# Nanobody substitutions against a bacterial N-acetyltransferase

Target, a bacterial N-acetyltransferase: MGKIIDNTIARRFEMDLEGQIVFANYRIDQNILFINYVESPPELRGTGAAGKLMEGIMGIAKERSYKVVPICSYAVSWIRRHEEYQSLLV

Starting nanobody, numbered sequentially along the chain: EVQLVESGGGLVQAGGSLRLSCAASGSISGFVVIGWYRQAPGKQRVVVASILIGGLIIYSNSVKGRFTISRDNAKNTVYLQMNSLKPEDTAVYYCWLLTINPRQYWGQGTQVTVSS

Folding the sequences together gives this model.
């Protein structure tokens, strides 16, 4: 159960995993959630941390009725592999 | 400022094909989605196919396997190849673009009529 913090000042979603922060920079405008950048610290690489964050972000987008635009290549690739979330795309 | 101009619509018999074109004038740098919507008489405008930034292509279930969206960046043009057309595909087809600002741009629409 990853707990996602919406850091509205830094405009990023954050997930603390074992003391390490994986995050995604975003912009929200007119009910569109742009996922601009996803970063996993070196300590979490290969652990699926960025994927867990993406799943949580898509859950937030569904809950808040956002349409999603993946900007960065990681987000695009992740959503391409997870067709169940593509209905949330613009 | 971007202008979108559709062409290629017309009357076609069921089972036939049409190719729609959408020419973009002006700069389309910074676009994040470009695609096609359609509106049947008395119905809401609904998405048909989209190309997202990064090349991800999405089709509505009703057109998967029959329609193909593509683009030609050199000509600043997006296409919709429509095969195996059905009367249910009768609609005004609109080219649509979303920029990162965001701003939405719509073409004027082109009529597609599929007769049985």
């Amino acid at each position: 159960m990853g707990k996602i913090i919406d850091n509205t000042i830094a405009r990023r979603f954050e997930m603390d995993l074992e003391g390490q922060i994986v995050f995604a920079n975003y912009r929200i405008d007119q009910n569109i959630l742009f996922i601009n950048y996803v970063e996993s610290p070196p300590e979490l690489r290969g652990t699926g941390a960025a994927g867990k964050l993406m799943e949580g972000i898509m859950g937030i987008a569904k809950e808040r009725s956002y349409k999603v635009v993946p900007i960065c290549s990681y987000a695009v690739s992740w959503i391409r592999r997870h067709e169940e979330y593509q209905s949330l795309l613009v | 400022e971007v202008q979108l101009v559709e062409s290629g619509g017309g009357l076609v018999q069921a089972g036939g094909s049409l190719r729609l074109s959408c020419a973009a004038s002006g700069s389309i740098s910074g676009f994040v989605v470009i695609g096609w919507y359609r509106q049947a008489p008395g119905k809401q405008r609904v998405v048909v196919a989209s190309i997202l930034i990064g090349g991800l292509i999405i089709y509505s279930n009703s057109v998967k396997g029959r329609f193909t969206i593509s683009r030609d960046n050199a000509k600043n043009t997006v296409y919709l190849q429509m095969n195996s057309l059905k009367p249910e595909d009768t609609a005004v087809y609109y080219c649509w673009l979303l920029t990162i600002n965001p701003r939405q741009y719509w073409g004027q629409g082109t009529q597609v009529t599929v007769s049985s």

The structures and binding effects described here are model predictions, and experiments might show something different.

## Serine 50 to glycine

Changing serine 50 to glycine in CDR2 leaves predicted binding about the same. The serine only grazes the target's Val90, and glycine makes no lasting contact. The nanobody's Val32 and Ile58 also let go of the target's Ile71 and Gln86, respectively, at no evident cost. The starting design remains the current lead.

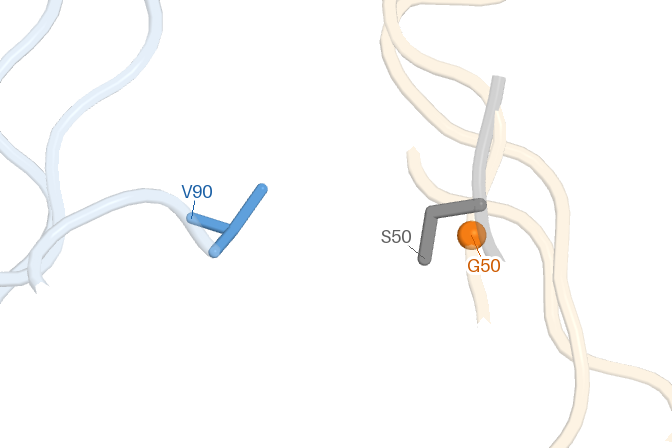
Serine 50 to glycine beside target Val90, with the old side chain gray, the new one orange and target residues blue. The close-ups each come from a single predicted structure, whose polar contacts are dashed; the text follows the consensus of the predictions, so the two can differ.

## Leucine 52 to proline, isoleucine 53 to leucine

Together, leucine 52 to proline and isoleucine 53 to leucine are predicted to weaken binding. In the current lead, these CDR2 residues form a hydrophobic patch, Leu52 against the target's Pro70 and Leu89, and Ile53 against its Ile71. The mutant cannot be placed reliably on the target. Proline may distort the backbone, but the two effects cannot be separated.

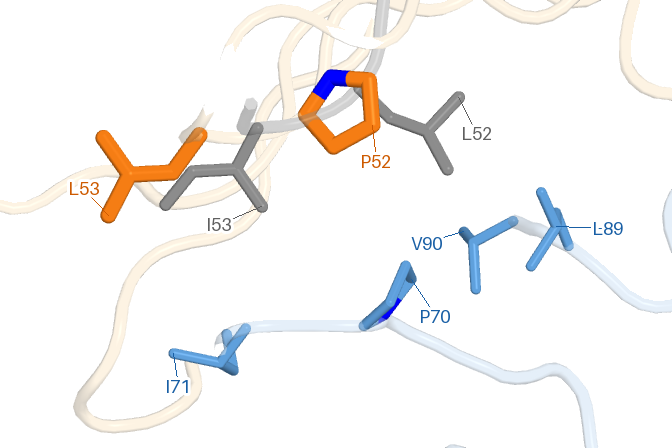
Leucine 52 to proline and isoleucine 53 to leucine, with target Pro70, Ile71, Leu89 and Val90.

## Serine 50 to methionine, leucine 52 to glutamate

With serine 50 to methionine and leucine 52 to glutamate, the modelled interaction gets weaker. No dependable binding arrangement emerges. Glutamate would bring a charge to the target's nonpolar Pro70 and Leu89, while methionine adds bulk near its Val90. Either could be responsible.

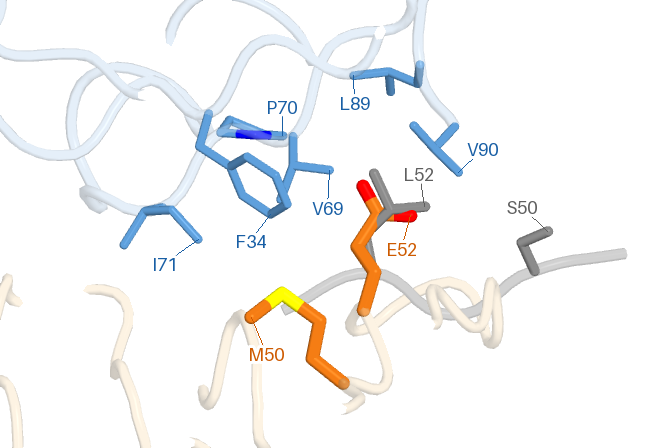
Serine 50 to methionine and leucine 52 to glutamate, with target residues including Pro70, Leu89 and Val90.

## Leucine 52 to aspartate

On its own, leucine 52 to aspartate is predicted to weaken binding. The mutant's placement is again uncertain, but here a single substitution is the cause. A carboxylate is costly to strip of water, and the target's Pro70 and Leu89 side chains offer nothing in return, so I infer that this position needs a hydrophobic residue.

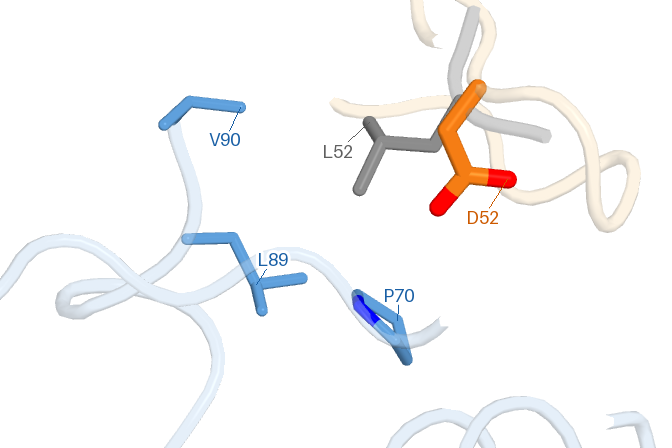
Leucine 52 to aspartate, overlaid on the earlier design's pose, with target Pro70, Leu89 and Val90.

## Glycine 54 to serine, isoleucine 58 to valine

Pairing glycine 54 to serine with isoleucine 58 to valine makes little difference to predicted binding. In CDR2, Ser54 gives up glycine's backbone hydrogen bond to the target's Arg80 and rests against its Val76 instead. The shorter Val58 still meets the target's Leu89 but no longer reaches its Gln86. Gains and losses may cancel, and neither substitution is kept.

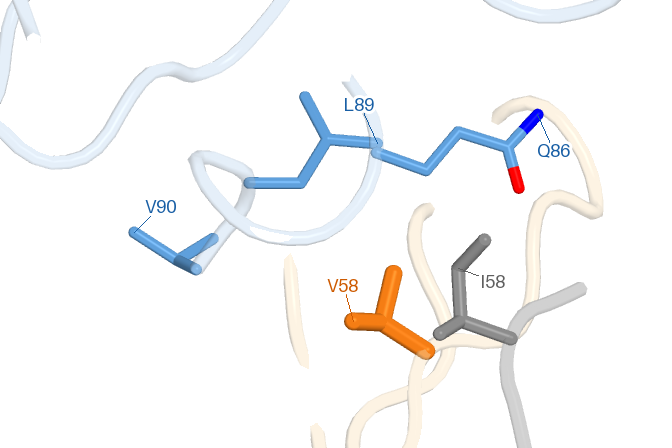
Isoleucine 58 to valine, with target Gln86, Leu89 and Val90.

## Leucine 98 to tryptophan

In CDR3, leucine 98 to tryptophan makes the modelled interaction weaker. The leucine lies just within reach of the target's Ile32, Val69 and Val90, yet a larger hydrophobic side chain leaves the complex without a well-defined arrangement. The rigid indole may not suit the shape of this space.

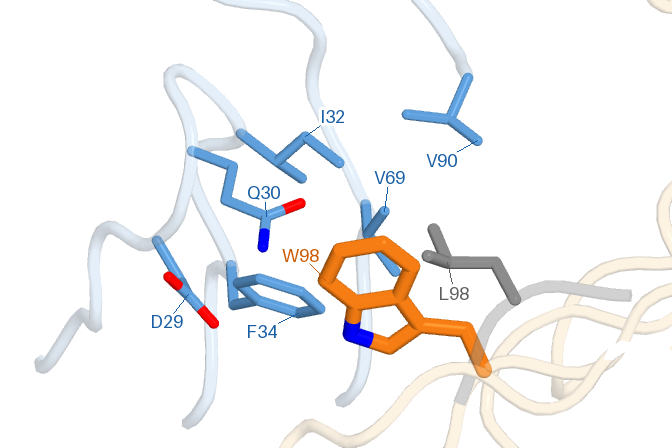
Leucine 98 to tryptophan, with target residues including Ile32, Phe34, Val69 and Val90.

## Glycine 54 to arginine

Taking glycine 54 to arginine is predicted to strengthen binding. The backbone hydrogen bond to the target's Arg80 survives, and the new residue lies along the target's Cys72, Ser73 and Val76 and hydrogen-bonds to the backbone of its Ile71. Nearby, the nanobody's Leu56 also comes against target Val76. Arginine seems suited to this stretch because it combines a long aliphatic stem for packing with a hydrogen-bond donor at the tip. This mutant becomes the current lead.

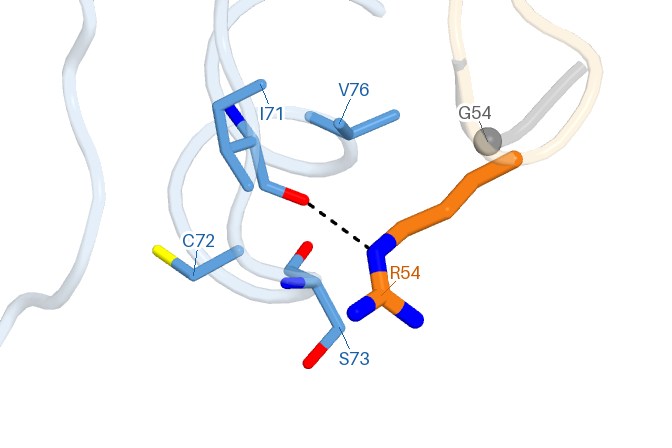
Glycine 54 to arginine, with target Ile71, Cys72, Ser73 and Val76.

## Leucine 52 to glycine, leucine 98 to tyrosine

When leucine 52 to glycine is combined with leucine 98 to tyrosine, the modelled interaction gets much weaker. In the current lead, these leucines touch the target's Pro70 and Ile32, respectively, whereas the mutant has no trustworthy placement. Removing one hydrophobic side chain and enlarging the other could both do harm, in unknown proportions.

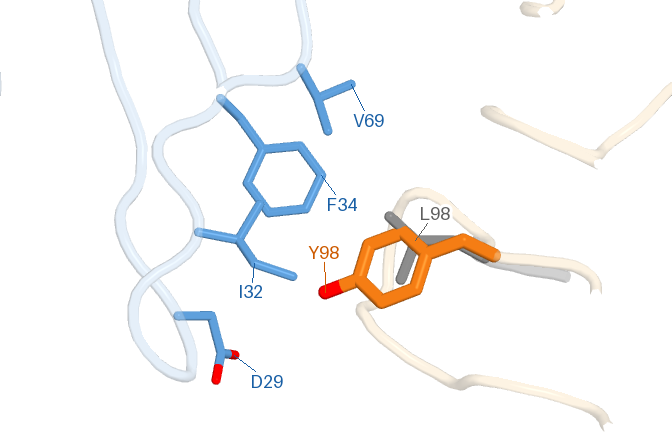
Leucine 98 to tyrosine, with target Asp29, Ile32, Phe34 and Val69.

## Arginine 54 to threonine

Switching arginine 54 to threonine is predicted to weaken binding sharply. Where the mutant sits is unclear, but threonine is probably too short to follow arginine's path from the target's Val76 to its Ile71 backbone. Length cannot be the whole story, since glycine and serine both allow a defined complex. Threonine's beta branch may also be awkward in this loop.

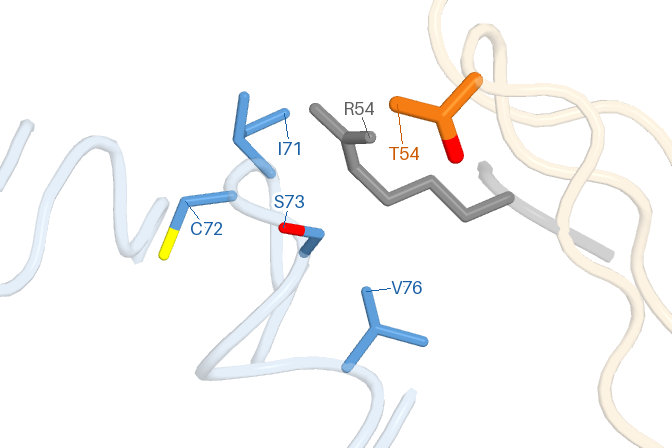
Arginine 54 to threonine, with target Ile71, Cys72, Ser73 and Val76.

## Valine 32 to methionine

In CDR1, valine 32 to methionine has little effect on predicted binding. Methionine keeps the packing against the target's Val69 and Ile71 and extends to its Phe34. The added contact may only offset the cost of ordering a flexible side chain. The current lead keeps its valine.

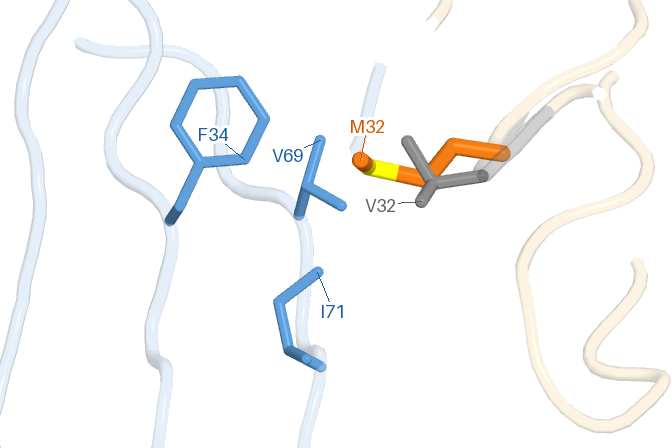
Valine 32 to methionine, with target Phe34, Val69 and Ile71.

## Isoleucine 100 to leucine

The modelled interaction holds steady when isoleucine 100 is changed to leucine. This CDR3 residue loses its packing against the target's Ile71 but retains the backbone hydrogen bond to its Arg27. That bond, which either isomer can make, may be what matters most here. The substitution is not adopted on its own.

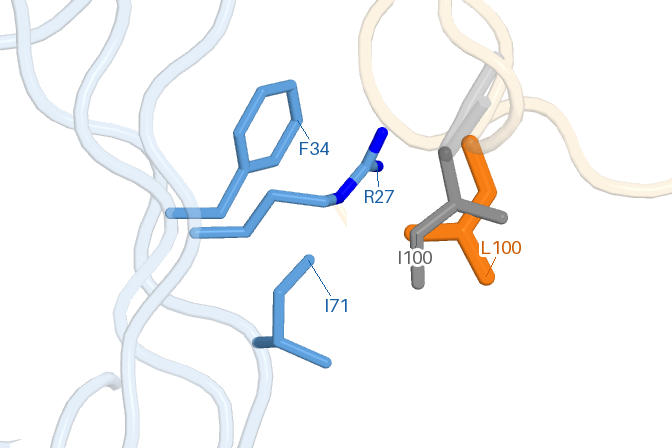
Isoleucine 100 to leucine, with target Arg27, Phe34 and Ile71.

## Leucine 56 to valine

Shortening leucine 56 to valine in CDR2 is predicted to weaken binding. Valine still touches the target's Val76 and Arg80, and the nanobody's Ile100 gains contact with target Phe34. However, hydrogen bonds disappear between the nanobody's Arg54 backbone and target Arg80, and between its Ser50 and the backbone of target Val90. Leucine's shape may help seat the surrounding loop.

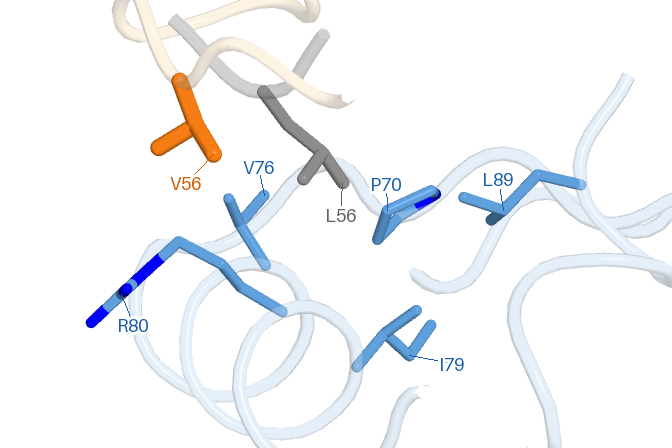
Leucine 56 to valine, with target residues including Val76, Ile79 and Arg80.

## Leucine 52 to phenylalanine, isoleucine 100 to leucine

Leucine 52 to phenylalanine, together with isoleucine 100 to leucine, is predicted to strengthen binding greatly. Where Leu52 meets only the target's Pro70 in the current lead, the aromatic ring spans its Pro70, Leu89 and Val90. In CDR3, Leu100 keeps the contacts with target Arg27 and Ile71 and adds Phe34. The nanobody's Ser50 loses its hydrogen bond to target Val90, and its Leu56 slips off target Val76.

Because isoleucine 100 to leucine alone changes little in the same background, phenylalanine probably supplies most of the gain by covering the nonpolar patch more fully. Both substitutions enter the current lead.

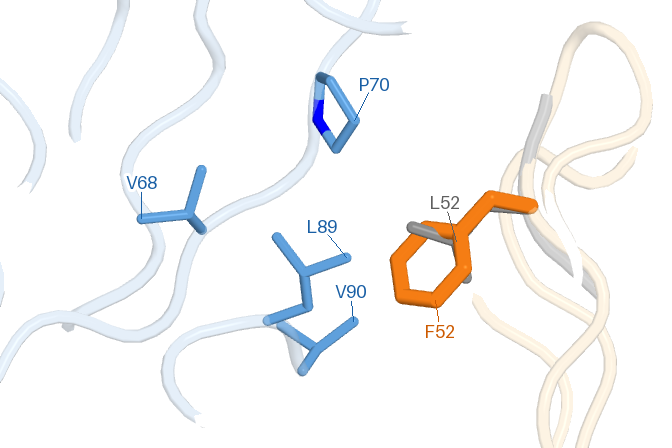
Leucine 52 to phenylalanine, with target Val68, Pro70, Leu89 and Val90.

## Leucine 98 to isoleucine

With leucine 98 changed to isoleucine, the modelled interaction gets weaker. The side chain shifts from the target's Ile32 to its Phe34. The nanobody's Leu100 loses both Phe34 and its backbone bond to target Arg27, and its Val33 leaves target Val69. Since even an isomer disturbs CDR3, this position appears to select for shape as well as size.

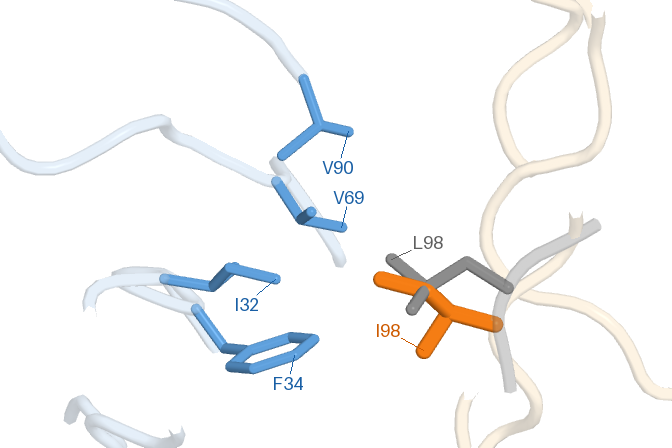
Leucine 98 to isoleucine, with target Ile32, Phe34, Val69 and Val90.

## Glycine 55 to aspartate

Changing glycine 55 to aspartate in CDR2 makes the modelled interaction stronger. Glycine only brushes the target's Arg80, whereas Asp55 hydrogen-bonds to it through the backbone. A negative charge near arginine may also help, although no salt bridge is seen. Elsewhere, the nanobody's Leu98 gains target Val90 while its Val33 loses target Val69. This mutant is now the current lead.

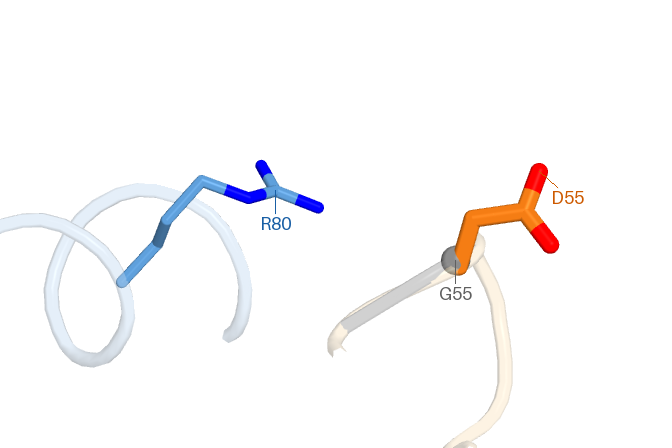
Glycine 55 to aspartate, with target Arg80.

## Isoleucine 53 to asparagine

Isoleucine 53 to asparagine is predicted to weaken binding. The isoleucine only skims the target's Pro70, Ile71 and Val76, and asparagine makes a hydrogen bond to the Ile71 backbone. But the nanobody's Arg54 loses its own bond to that backbone, along with its packing on target Cys72 and Val76. Asparagine seems to displace a more useful neighbour, and new contacts from the nanobody's Val33 and Leu100 do not compensate.

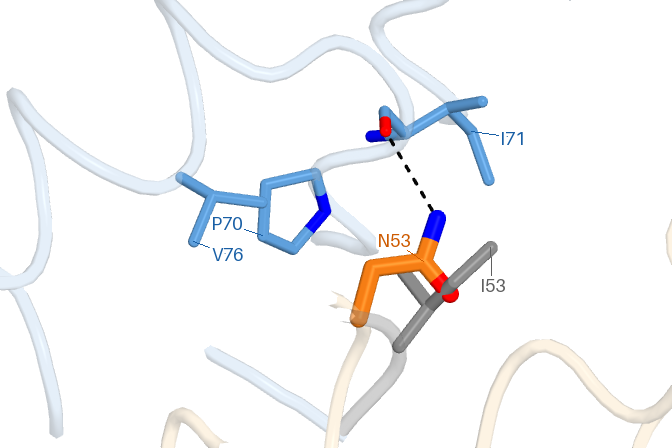
Isoleucine 53 to asparagine, with target Pro70, Ile71 and Val76.

## Leucine 56 to tyrosine, asparagine 101 to glycine

Combining leucine 56 to tyrosine with asparagine 101 to glycine makes the modelled interaction far weaker. Tyrosine keeps leucine's contacts with the target's Val76 and Arg80, reaches its Ile79 and hydrogen-bonds to its Gln86. In CDR3, Gly101 preserves the backbone bond to target Arg27. The visible loss is the nanobody's Arg54 backbone bond to target Arg80, though added flexibility from glycine could also contribute.

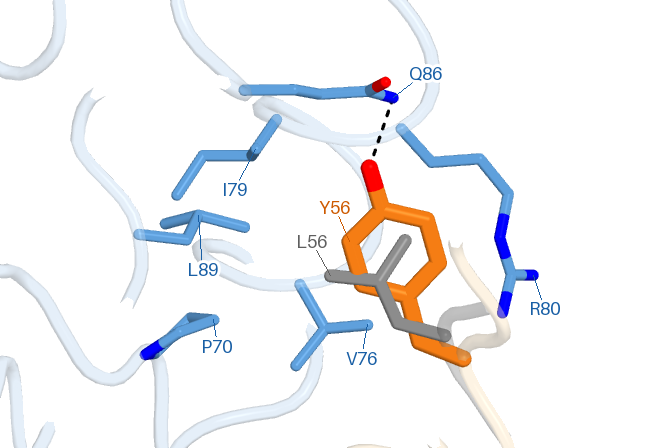
Leucine 56 to tyrosine, with target residues including Val76, Ile79, Arg80 and Gln86.

## Leucine 56 to tryptophan

By itself, leucine 56 to tryptophan is predicted to weaken binding substantially. The ring leaves the target's Val76, stays against its Arg80 and spreads over its Ile79, Gln86 and Leu89. The nanobody's Val33 and Leu100 gain packing, but its Ile58 loses target Gln86, and its Arg54 loses target Cys72 and the backbone bond to Arg80. That bond disappears with valine, tyrosine and tryptophan alike, suggesting that leucine best holds CDR2 against this helix.

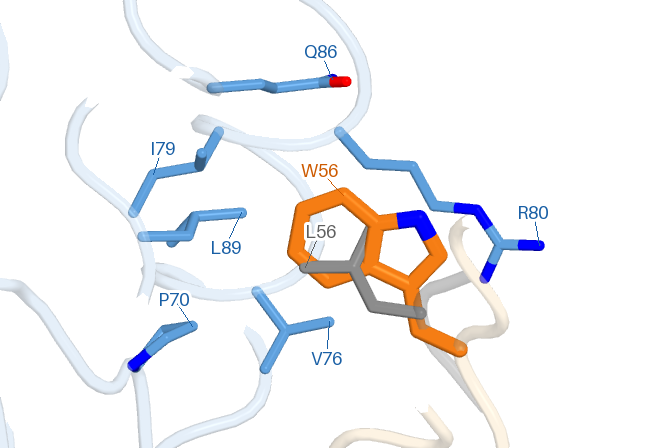
Leucine 56 to tryptophan, with target residues including Ile79, Arg80, Gln86 and Leu89.

## What the target wants from a binder

The best design carries leucine 52 to phenylalanine, glycine 54 to arginine, glycine 55 to aspartate and isoleucine 100 to leucine. It is predicted to bind much more strongly than the starting nanobody, with a confidently modelled interface.

Final sequence: EVQLVESGGGLVQAGGSLRLSCAASGSISGFVVIGWYRQAPGKQRVVVASIFIRDLIIYSNSVKGRFTISRDNAKNTVYLQMNSLKPEDTAVYYCWLLTLNPRQYWGQGTQVTVSS

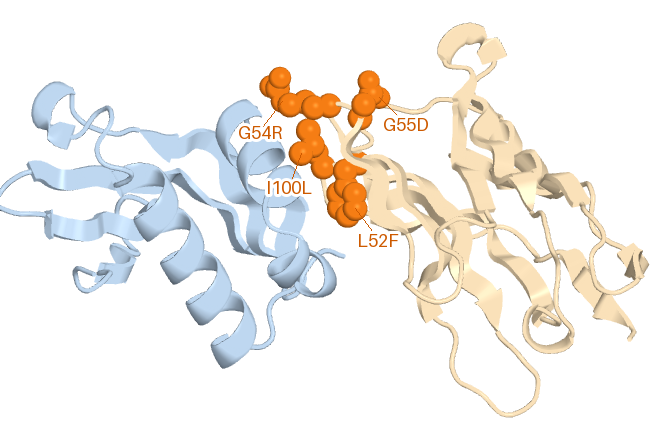
The final complex, with the target pale blue, the nanobody pale orange and side chains that differ from the start as orange spheres.

The predictions favor an interface built around CDR2. Nanobody position 52 wants a large hydrophobic side chain, phenylalanine among those tried, over the target's Pro70, Leu89 and Val90. Arginine suits position 54, reaching along the target's Val76, Ser73 and Cys72 to its Ile71 backbone. Aspartate at 55 and leucine at 56 complete the fit against target Arg80, while isoleucine at 53 leaves Arg54 undisturbed.

In CDR3, the predictions favor leucine at 98, against the target's Ile32 and Val90, and backbone hydrogen bonds from positions 100 and 101 to its Arg27. Positions 32 and 100 tolerate the aliphatic alternatives tried.

They argue against negative charge at nanobody position 52, asparagine at 53, threonine at 54, and aromatic or beta-branched residues at 56 and 98. Extra contacts tend not to pay when they cost Arg54 its hydrogen bonds to the target.